The target was the SAMD1-like winged helix (WH) domain of mouse zinc finger MYND domain-containing protein 11.

Target sequence: KRRQADTKAIQHLWAAIEIIRNQKQIANIDRITKYMSRVHGMHPKETTRQLSLAVKDGLIVETLTVGCKGSKAGIEQ

Starting antibody Fv, with each chain numbered sequentially: VH: QVQLVQSGAEVKKPGSSVKVSCKASGGFSSKDYINWVRQAPGQGLEWMGGILPLYGSANYAQKFQGRVTITADKSTSTAYMELSSLRSEDTAVYYCARAQFTENRGPYTLDVWGQGTTVTVSS VL: QSVLTQPPSASGTPGQRVTISCSGSSSNIGVLSVNWYQQLPGTAPKLLIYDNNKRPSGVPDRFSGSKSGTSASLAISGLQSEDEADYYCAAYDTSLESLVFGGGIKLTVL

Predicted structure:
């Protein structure tokens, strides 16, 4: 419904992504939604919606780790 | 090179409000997050909240929820912090400071600071 | 009172190496990066170290940062009189959903 991500949600997503990366893991959507549900009580669909808006607006960068050995699609920030 | 220029010193009575401005000389980018941090005399730094100016929505420290309003005006590249129901313990220097959302920094690496605005609350 | 704990003061003589500590918890330093700010008397704070150990352009390499567990350290080698300032650690805290600072440490150069 909203055309831009919620600022509080963006900050929570940023923290989730940073924590996952500090654990030396890829911040994929499955891990991000699990964190957001456990820590903030946010439904996975709402997390996905907010993340998509933040990516569209350039505040969170969706990365694709691409190499000759394979391609991965995921959210890394 | 961006600079943050704040409004001048204010003297206020208890129970009133103050609104401090923070103008970004180079304008706001979509990734700018403007934070407000205060420092009481002889004391440390205390985060109050922040705003993505081009989004217009703000986030607040729990301590200030209900008393602080942070806004931004895109057309003048100015952020504002308004603190209401002032008390003597709100006497402090109020800083605005910028962070940029980049891949590895997020909204809390405050790489540009305003000069500070002294607010004195006295009866 | 401050979420991150720093000693209130430290001192050193010119040329010495001093280390300034900062103690946090698993909700801040334990899971997220630490930044350091220098505040010279009468001035606004200035970013000194970000992302635990990175220096912005213009900060001399005699300033270094590190973190281990829930604690962080700022080291200043070759101490100079102009290093006399207040030093603040900072991190985001997931429980408070807020940026938090240490209480600040006044460094005196004797």
């Amino acid at each position: 419904k909203r055309r831009q991500a919620d600022t509080k949600a963006i900050q929570h997503l940023w923290a989730a992504i940073e924590i996952i990366r500090n654990q030396k893991q890829i911040a994929n959507i499955d891990r991000i939604t699990k964190y957001m549900s456990r820590v903030h009580g946010m439904h996975p669909k709402e997390t996905t919606r907010q993340l998509s808006l933040a990516v569209k607006d350039g505040l969170i960068v969706e990365t694709l780790t691409v190499g000759c050995k394979g391609s991965k699609a995921g959210i890394e920030q | 090179q961006v600079q943050l220029v704040q409004s001048g010193a204010e003297v206020k009575k208890p129970g009133s409000s103050v609104k401090v401005s923070c103008k970004a000389s180079g304008g706001f980018s979509s990734k700018d997050y403007i934070n407000w941090v205060r420092q009481a005399p002889g004391q440390g730094l205390e985060w109050m909240g922040g705003i993505l100016p081009l989004y217009g929505s703000a986030n607040y420290a729990q301590k200030f929820q209900g008393r602080v309003t942070i806004t931004a005006d895109k057309s003048t590249s100015t952020a504002y912090m308004e603190l209401s129901s002032l008390r003597s313990e709100d006497t402090a220097v109020y800083y605005c400071a910028r962070a940029q959302f980049t891949e590895n920094r997020g909204p809390y690496t405050l790489d540009v600071w305003g000069q500070g605005t002294t607010v004195t609350v006295s009866s | 009172q401050s979420v991150l704990t720093q000693p209130p003061s430290a001192s050193g003589t010119p040329g010495q190496r001093v280390t300034i500590s900062c103690s946090g918890s698993s909700s801040n330093i334990g899971v997220l990066s630490v930044n350091w700010y220098q505040q010279l008397p009468g001035t606004a704070p200035k970013l000194l170290i970000y992302d635990n150990n990175k220096r912005p352009s213009g900060v001399p390499d005699r300033f270094s940062g590190s973190k281990s567990g829930t604690s962080a350290s700022l080291a200043i080698s070759g101490l100079q009189s102009e290093d006399e300032a207040d030093y603040y650690c900072a991190a985001y805290d997931t429980s408070l959903e807020s940026l938090v600072f240490g209480g600040g440490i006044k460094l005196t150069v004797l």

All structures and outcomes described here were computed, and none was confirmed by experiment.

When heavy-chain Leu52 to Gln, Glu103 to Ser and Pro107 to Val were applied to the starting design, predicted binding fell sharply. Leu52 had lain against target Thr7 and Leu59, whereas Gln52 hydrogen-bonded to Thr7 and left Leu59. Ser103 reached target Gln77, and Val107 kept the proline's contact with target Trp14. The pose shifted, and heavy-chain Phe101 also left target Leu59. Lost nonpolar contact there may have contributed, although the edits were not separated. The starting design remained the parent sequence.

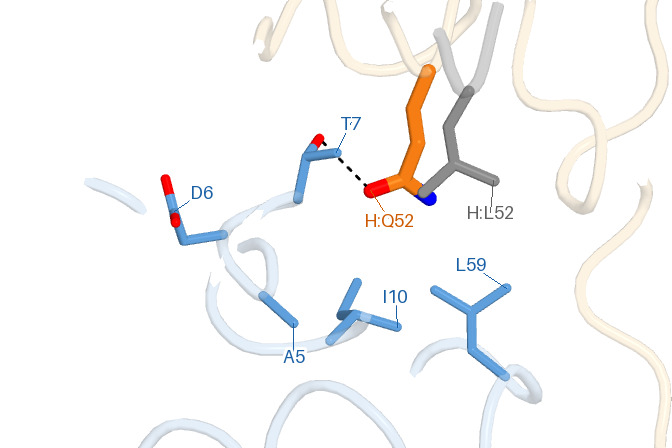
Heavy-chain Leu52 to Gln near target Thr7, Ile10 and Leu59, with the old side chain in gray, the new one in orange and target residues in blue. In every panel, a dashed line is a polar contact in that particular model; the text follows the consensus of the predictions, so the two can differ.

In the heavy-chain Asn59 to Glu candidate, the modelled interaction was slightly strengthened. Glu59 still touched target Gln11 but lacked the asparagine's hydrogen bond to it. Heavy-chain Tyr33 also lost its bond to that glutamine, while heavy-chain Pro107 came into contact with it. These changes did not readily explain the gain. The candidate became the parent sequence.

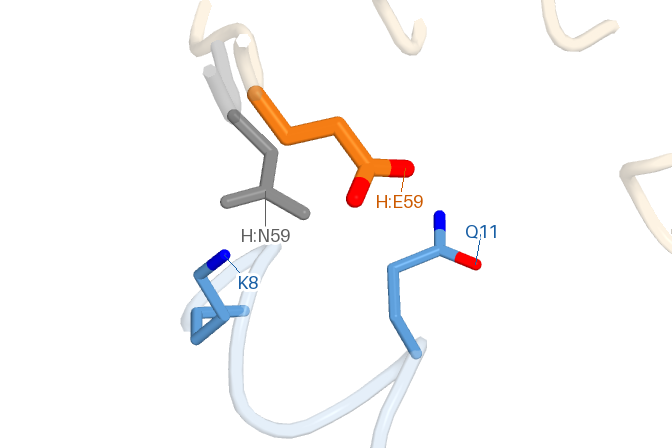
Heavy-chain Asn59 to Glu beside target Lys8 and Gln11.

Once the binder acquired heavy-chain Lys31 to Arg, Gly56 to Asp, Ser57 to Asp and Glu103 to Phe, the complex was predicted to be far less stable. Arg31 added a hydrogen bond to the backbone of target Gly58, Phe103 touched target Gln77, and Asp56 found no lasting partner. Asp57, like the serine, bonded to target Thr7. It also formed a salt bridge with target Arg2 but sat close to target Asp6. Charge repulsion or the loss of a flexible glycine may have outweighed the new contacts, and the edits were dropped.

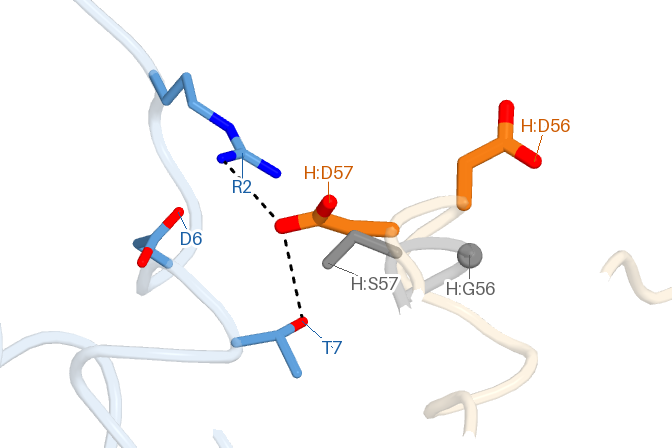
Heavy-chain Ser57 to Asp and Gly56 to Asp with target Arg2, Asp6 and Thr7.

The candidate with heavy-chain Glu59 to Asn, Gln100 to Pro and Glu103 to Phe probably engaged the target less strongly, as modelled, than the parent sequence did. Asn59 regained its hydrogen bond to target Gln11. Where Glu103 had made no stable contact, Phe103 met target Ile17, Glu18, Arg21 and Lys72 through Gly74, so a broader footprint did not ensure improvement. Position 100 stayed unengaged, though proline might have constrained the CDR-H3 loop. The parent sequence was retained.

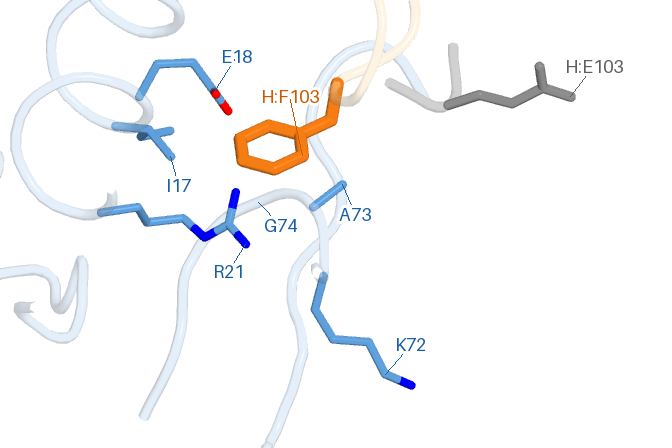
Heavy-chain Glu103 to Phe near target Ile17, Glu18, Arg21 and Lys72, with the old binder superposed on the new pose.

Taken alone, heavy-chain Lys31 to Ile was predicted to leave binding about as tight as in the parent sequence. Lys31 had rested on target Gly58 and Leu59, whereas Ile31 made no persistent contact. In the shifted pose, heavy-chain Leu54 met target Asp57 and heavy-chain Tyr55 bonded to the backbone of target Ala5, perhaps offsetting the losses. The edit was not kept.

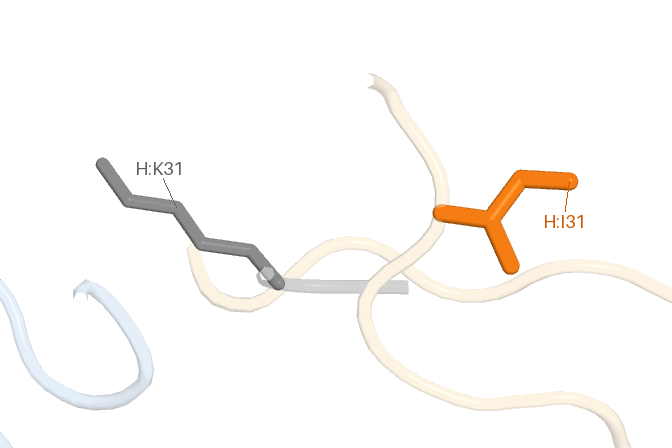
Heavy-chain Lys31 to Ile, with the old binder superposed on the new pose and no target residue near enough to be drawn.

After heavy-chain Tyr108 to Ser, the computed complex stayed about as stable as before. The small serine gave up the tyrosine's hydrogen bond to target Gln11 and its contact with target Trp14. Possibly in compensation, heavy-chain Tyr33 bonded to target Gln11, and heavy-chain Glu59 reached target Thr7 and the backbone of Lys8. The parent sequence was unchanged.

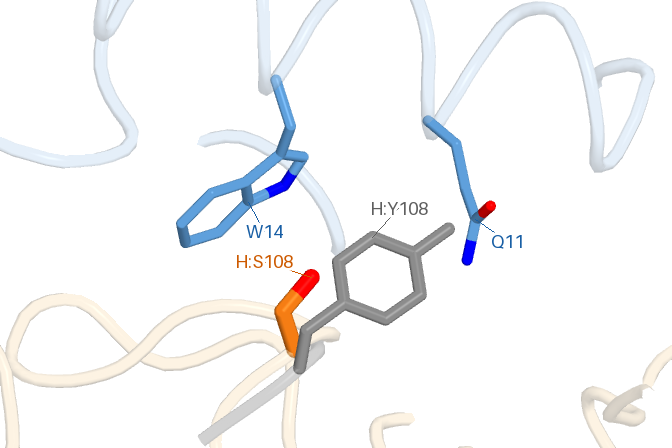
Heavy-chain Tyr108 to Ser beside target Gln11 and Trp14.

When heavy-chain Ser29 to Phe, Lys31 to Arg and Thr102 to Gln were applied, predicted binding stayed roughly flat. Arg31 remained against target Leu59 and bonded to the backbone of target Asp57. Previously unengaged position 102 now bonded to the backbone of target Gly58, while position 29 still had no regular partner. These added bonds brought no evident net benefit, and the edits were set aside.

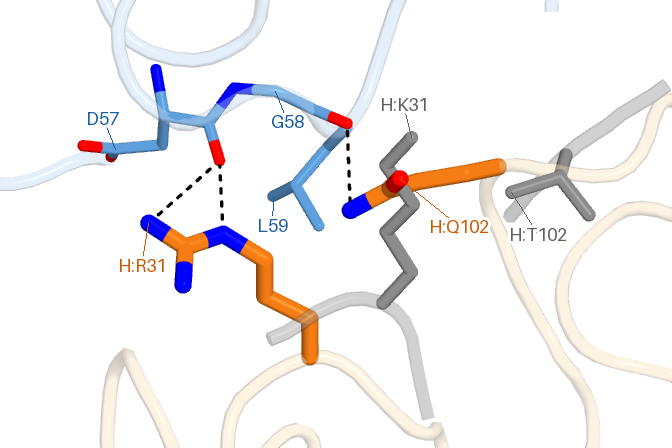
Heavy-chain Lys31 to Arg and Thr102 to Gln with target Asp57, Gly58 and Leu59.

In the candidate combining heavy-chain Lys31 to Arg and Tyr108 to Phe with light-chain Leu32 to Met and Leu99 to Val, the predicted interaction was strengthened. Phe108, lacking the hydroxyl, lost the hydrogen bond to target Gln11 but lay along target Gln11, Trp14 and Ala15. Met32 kept the leucine's contacts with target Glu18 and Ile19 and added Ala15. Arg31 only grazed the target, and position 99 remained unengaged. The pose shifted, bringing heavy-chain Tyr33 and Leu52 onto target Trp14. Better nonpolar coverage of this helix was a plausible cause, but no single edit could be credited. All four entered the parent sequence.

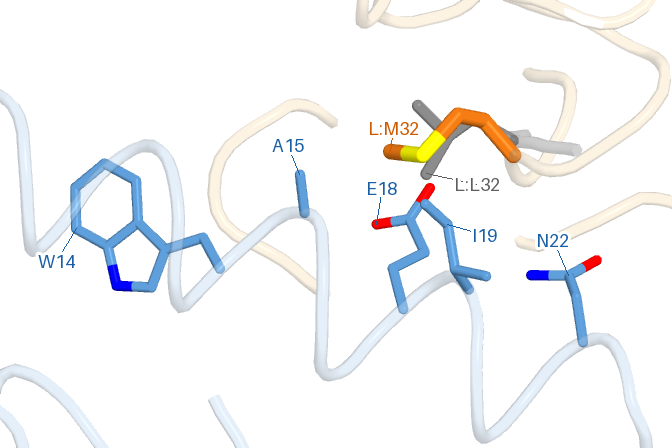
Light-chain Leu32 to Met near target Trp14, Ala15, Glu18 and Ile19.

With the reversions heavy-chain Arg31 to Lys, heavy-chain Glu59 to Asn and light-chain Met32 to Leu, the complex was expected to be far less stable. In a changed pose, Lys31 sat near the like-charged target Lys72, and Leu32 touched only target Ile19. Asn59 formed hydrogen bonds in place of the salt bridge that Glu59 had by then made with target Lys8. Heavy-chain Tyr33 and Leu52 both left target Trp14. The result suggested that heavy-chain Phe108 and light-chain Val99, both still present, were insufficient for the preceding gain. The reversions were rejected.

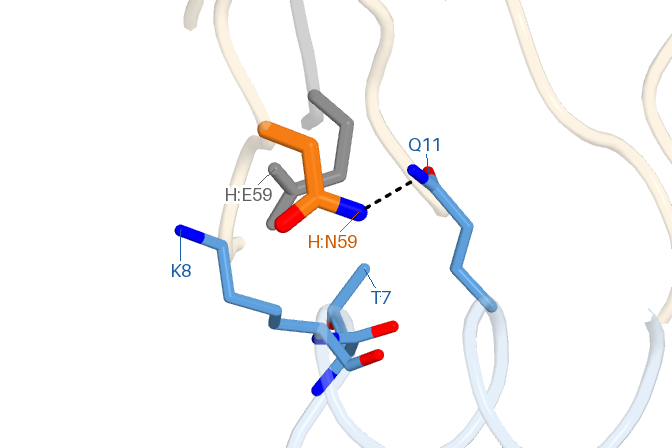
Heavy-chain Glu59 to Asn with target Thr7, Lys8 and Gln11.

The candidate with heavy-chain Glu59 to Asn, Glu103 to Gln and Thr109 to Val was computed to engage the target slightly more strongly than the parent sequence did. Asn59 again exchanged the salt bridge for hydrogen bonds to target Gln11 and the backbone of target Thr7 and Lys8. Position 103 remained marginal and position 109 unengaged. Elsewhere, heavy-chain Tyr33 bonded to target Gln11, and light-chain Ser33 to target Glu18. This polar network may have helped, and Asn59 alone seemed unlikely to explain the previous decline. All three edits were carried forward.

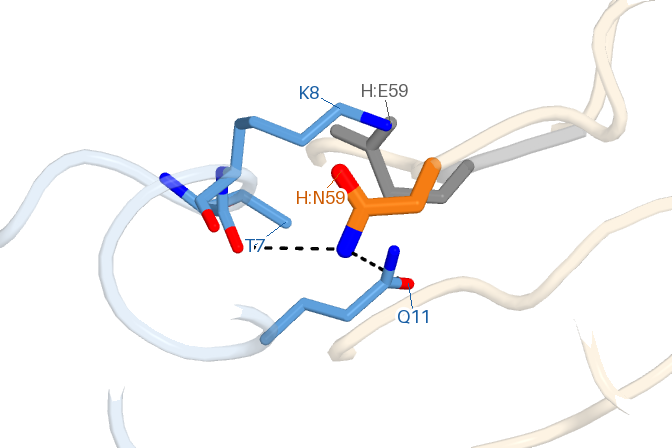
Heavy-chain Glu59 to Asn beside target Thr7, Lys8 and Gln11.

On its own, light-chain Ser33 to Gly gave a candidate predicted to bind less tightly than the parent sequence. Ser33 had hydrogen-bonded to target Glu18 through both side chain and backbone, and glycine kept neither bond. Heavy-chain Tyr33 also lost its hold on target Gln11 and Trp14. The hydroxyl presumably helped anchor the light-chain loop to the helix, and serine was retained.

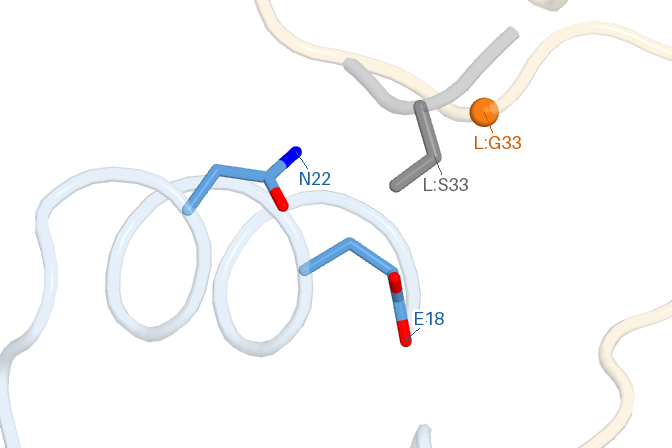
Light-chain Ser33 to Gly near target Glu18 and Asn22.

Owing to heavy-chain Tyr33 to Lys and Asn59 to Gln together with light-chain Val31 to Phe, the modelled complex weakened. Lys33 and Gln59 both still bonded to target Gln11, but the lysine lacked the ring's contact with target Trp14, and the longer amide lost target Thr7 and Lys8. Phe31 stayed on target Ile19 without the valine's backbone bond to target Asn22. Any of these losses could have mattered, and none of the edits was adopted.

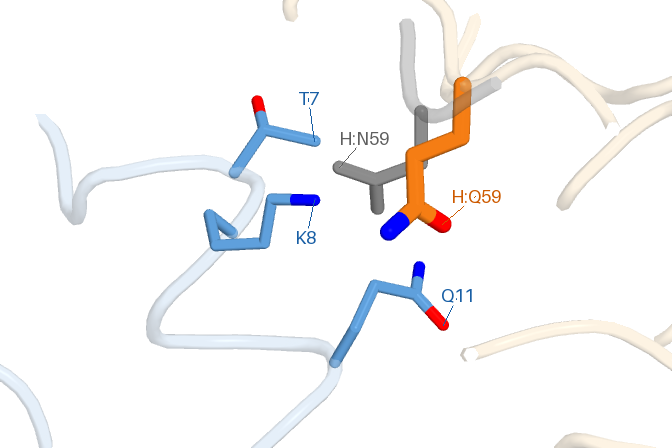
Heavy-chain Asn59 to Gln with target Thr7, Lys8 and Gln11.

When heavy-chain Tyr55 to Trp and Pro107 to Phe were applied with light-chain Met32 to Trp, predicted binding dropped steeply. Tyr55 had fitted among target Gln4, Ala5, Ile10, Asp57 and Leu59, bonding to Asp57 and the Ala5 backbone, while Pro107 had rested on target Trp14. Each edit added bulk at an occupied site, which suggested crowding, but the binder could not be placed reliably enough to assign new contacts. The parent sequence stood.

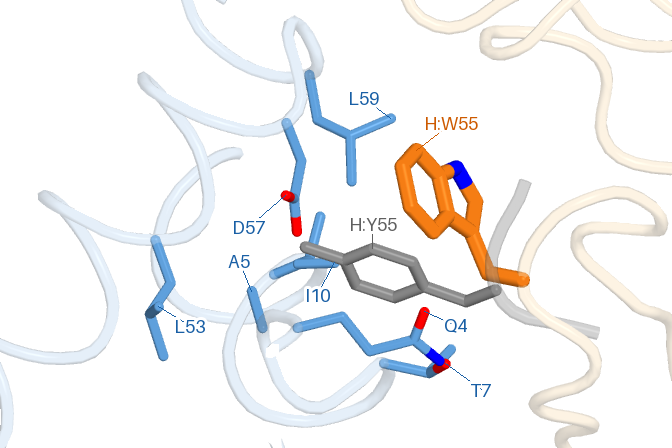
Heavy-chain Tyr55 to Trp among target Gln4, Ala5, Ile10, Asp57 and Leu59.

In the candidate carrying only light-chain Met32 to Trp, the predicted interaction was greatly weakened. Again no reliable pose emerged. A rigid indole probably could not fit where flexible methionine had followed target Ala15, Glu18 and Ile19. This edit could therefore have sufficed for the previous result, leaving the effects of heavy-chain Trp55 and Phe107 unresolved. It was discarded.

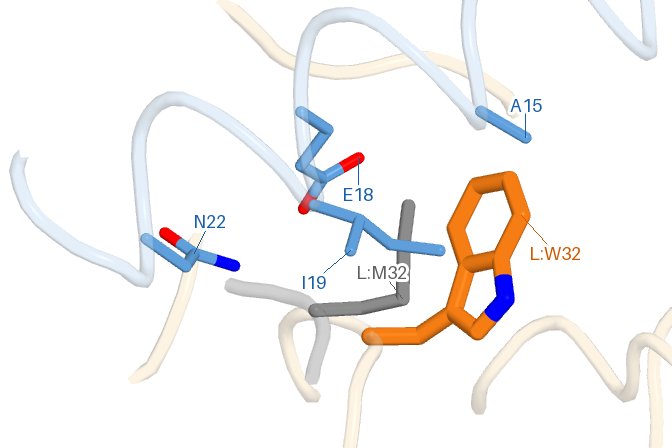
Light-chain Met32 to Trp near target Ala15, Glu18, Ile19 and Asn22.

The best design carried heavy-chain Lys31 to Arg, Glu103 to Gln, Tyr108 to Phe and Thr109 to Val, with light-chain Leu32 to Met and Leu99 to Val. Heavy-chain position 59 had returned to Asn. Its interface was modelled with confidence, and its predicted binding was far better than that of the starting design.

Final sequence: VH: QVQLVQSGAEVKKPGSSVKVSCKASGGFSSRDYINWVRQAPGQGLEWMGGILPLYGSANYAQKFQGRVTITADKSTSTAYMELSSLRSEDTAVYYCARAQFTQNRGPFVLDVWGQGTTVTVSS VL: QSVLTQPPSASGTPGQRVTISCSGSSSNIGVMSVNWYQQLPGTAPKLLIYDNNKRPSGVPDRFSGSKSGTSASLAISGLQSEDEADYYCAAYDTSLESVVFGGGIKLTVL

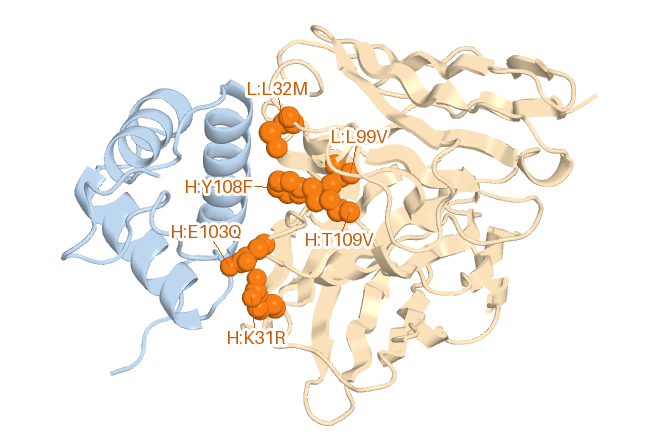
The whole final complex, with the target in pale blue, the binder in pale orange and side chains that differ from the start as orange spheres.

Overall, the predictions favored nonpolar coverage of the target helix. Heavy-chain Tyr33, Leu52, Phe101, Pro107 and Phe108 surrounded target Trp14, while light-chain Val31, Tyr92 and the flexible Met32 between them covered target Ala15 and Ile19. Heavy-chain Leu52, Tyr55 and Phe101 also covered target Leu59.

Around this core, they favored hydrogen-bonding side chains: heavy-chain Tyr33 and Asn59 at target Gln11, heavy-chain Ser57 at target Thr7, heavy-chain Tyr55 at target Asp57, and light-chain Ser33 at target Glu18. Light-chain Glu97 paired with target Lys8 and His12 but was never varied. Heavy-chain position 59 accepted Asn or Glu depending on context, and heavy-chain positions 31 and 108 tolerated lost contacts in an earlier parent sequence.

The predictions most directly disfavored Trp at light-chain position 32 and Gly at light-chain position 33. With less certainty, because the edits came in groups, they also disfavored a polar residue at heavy-chain position 52, acidic residues near target Asp6, and loss of the aromatic ring at heavy-chain position 33.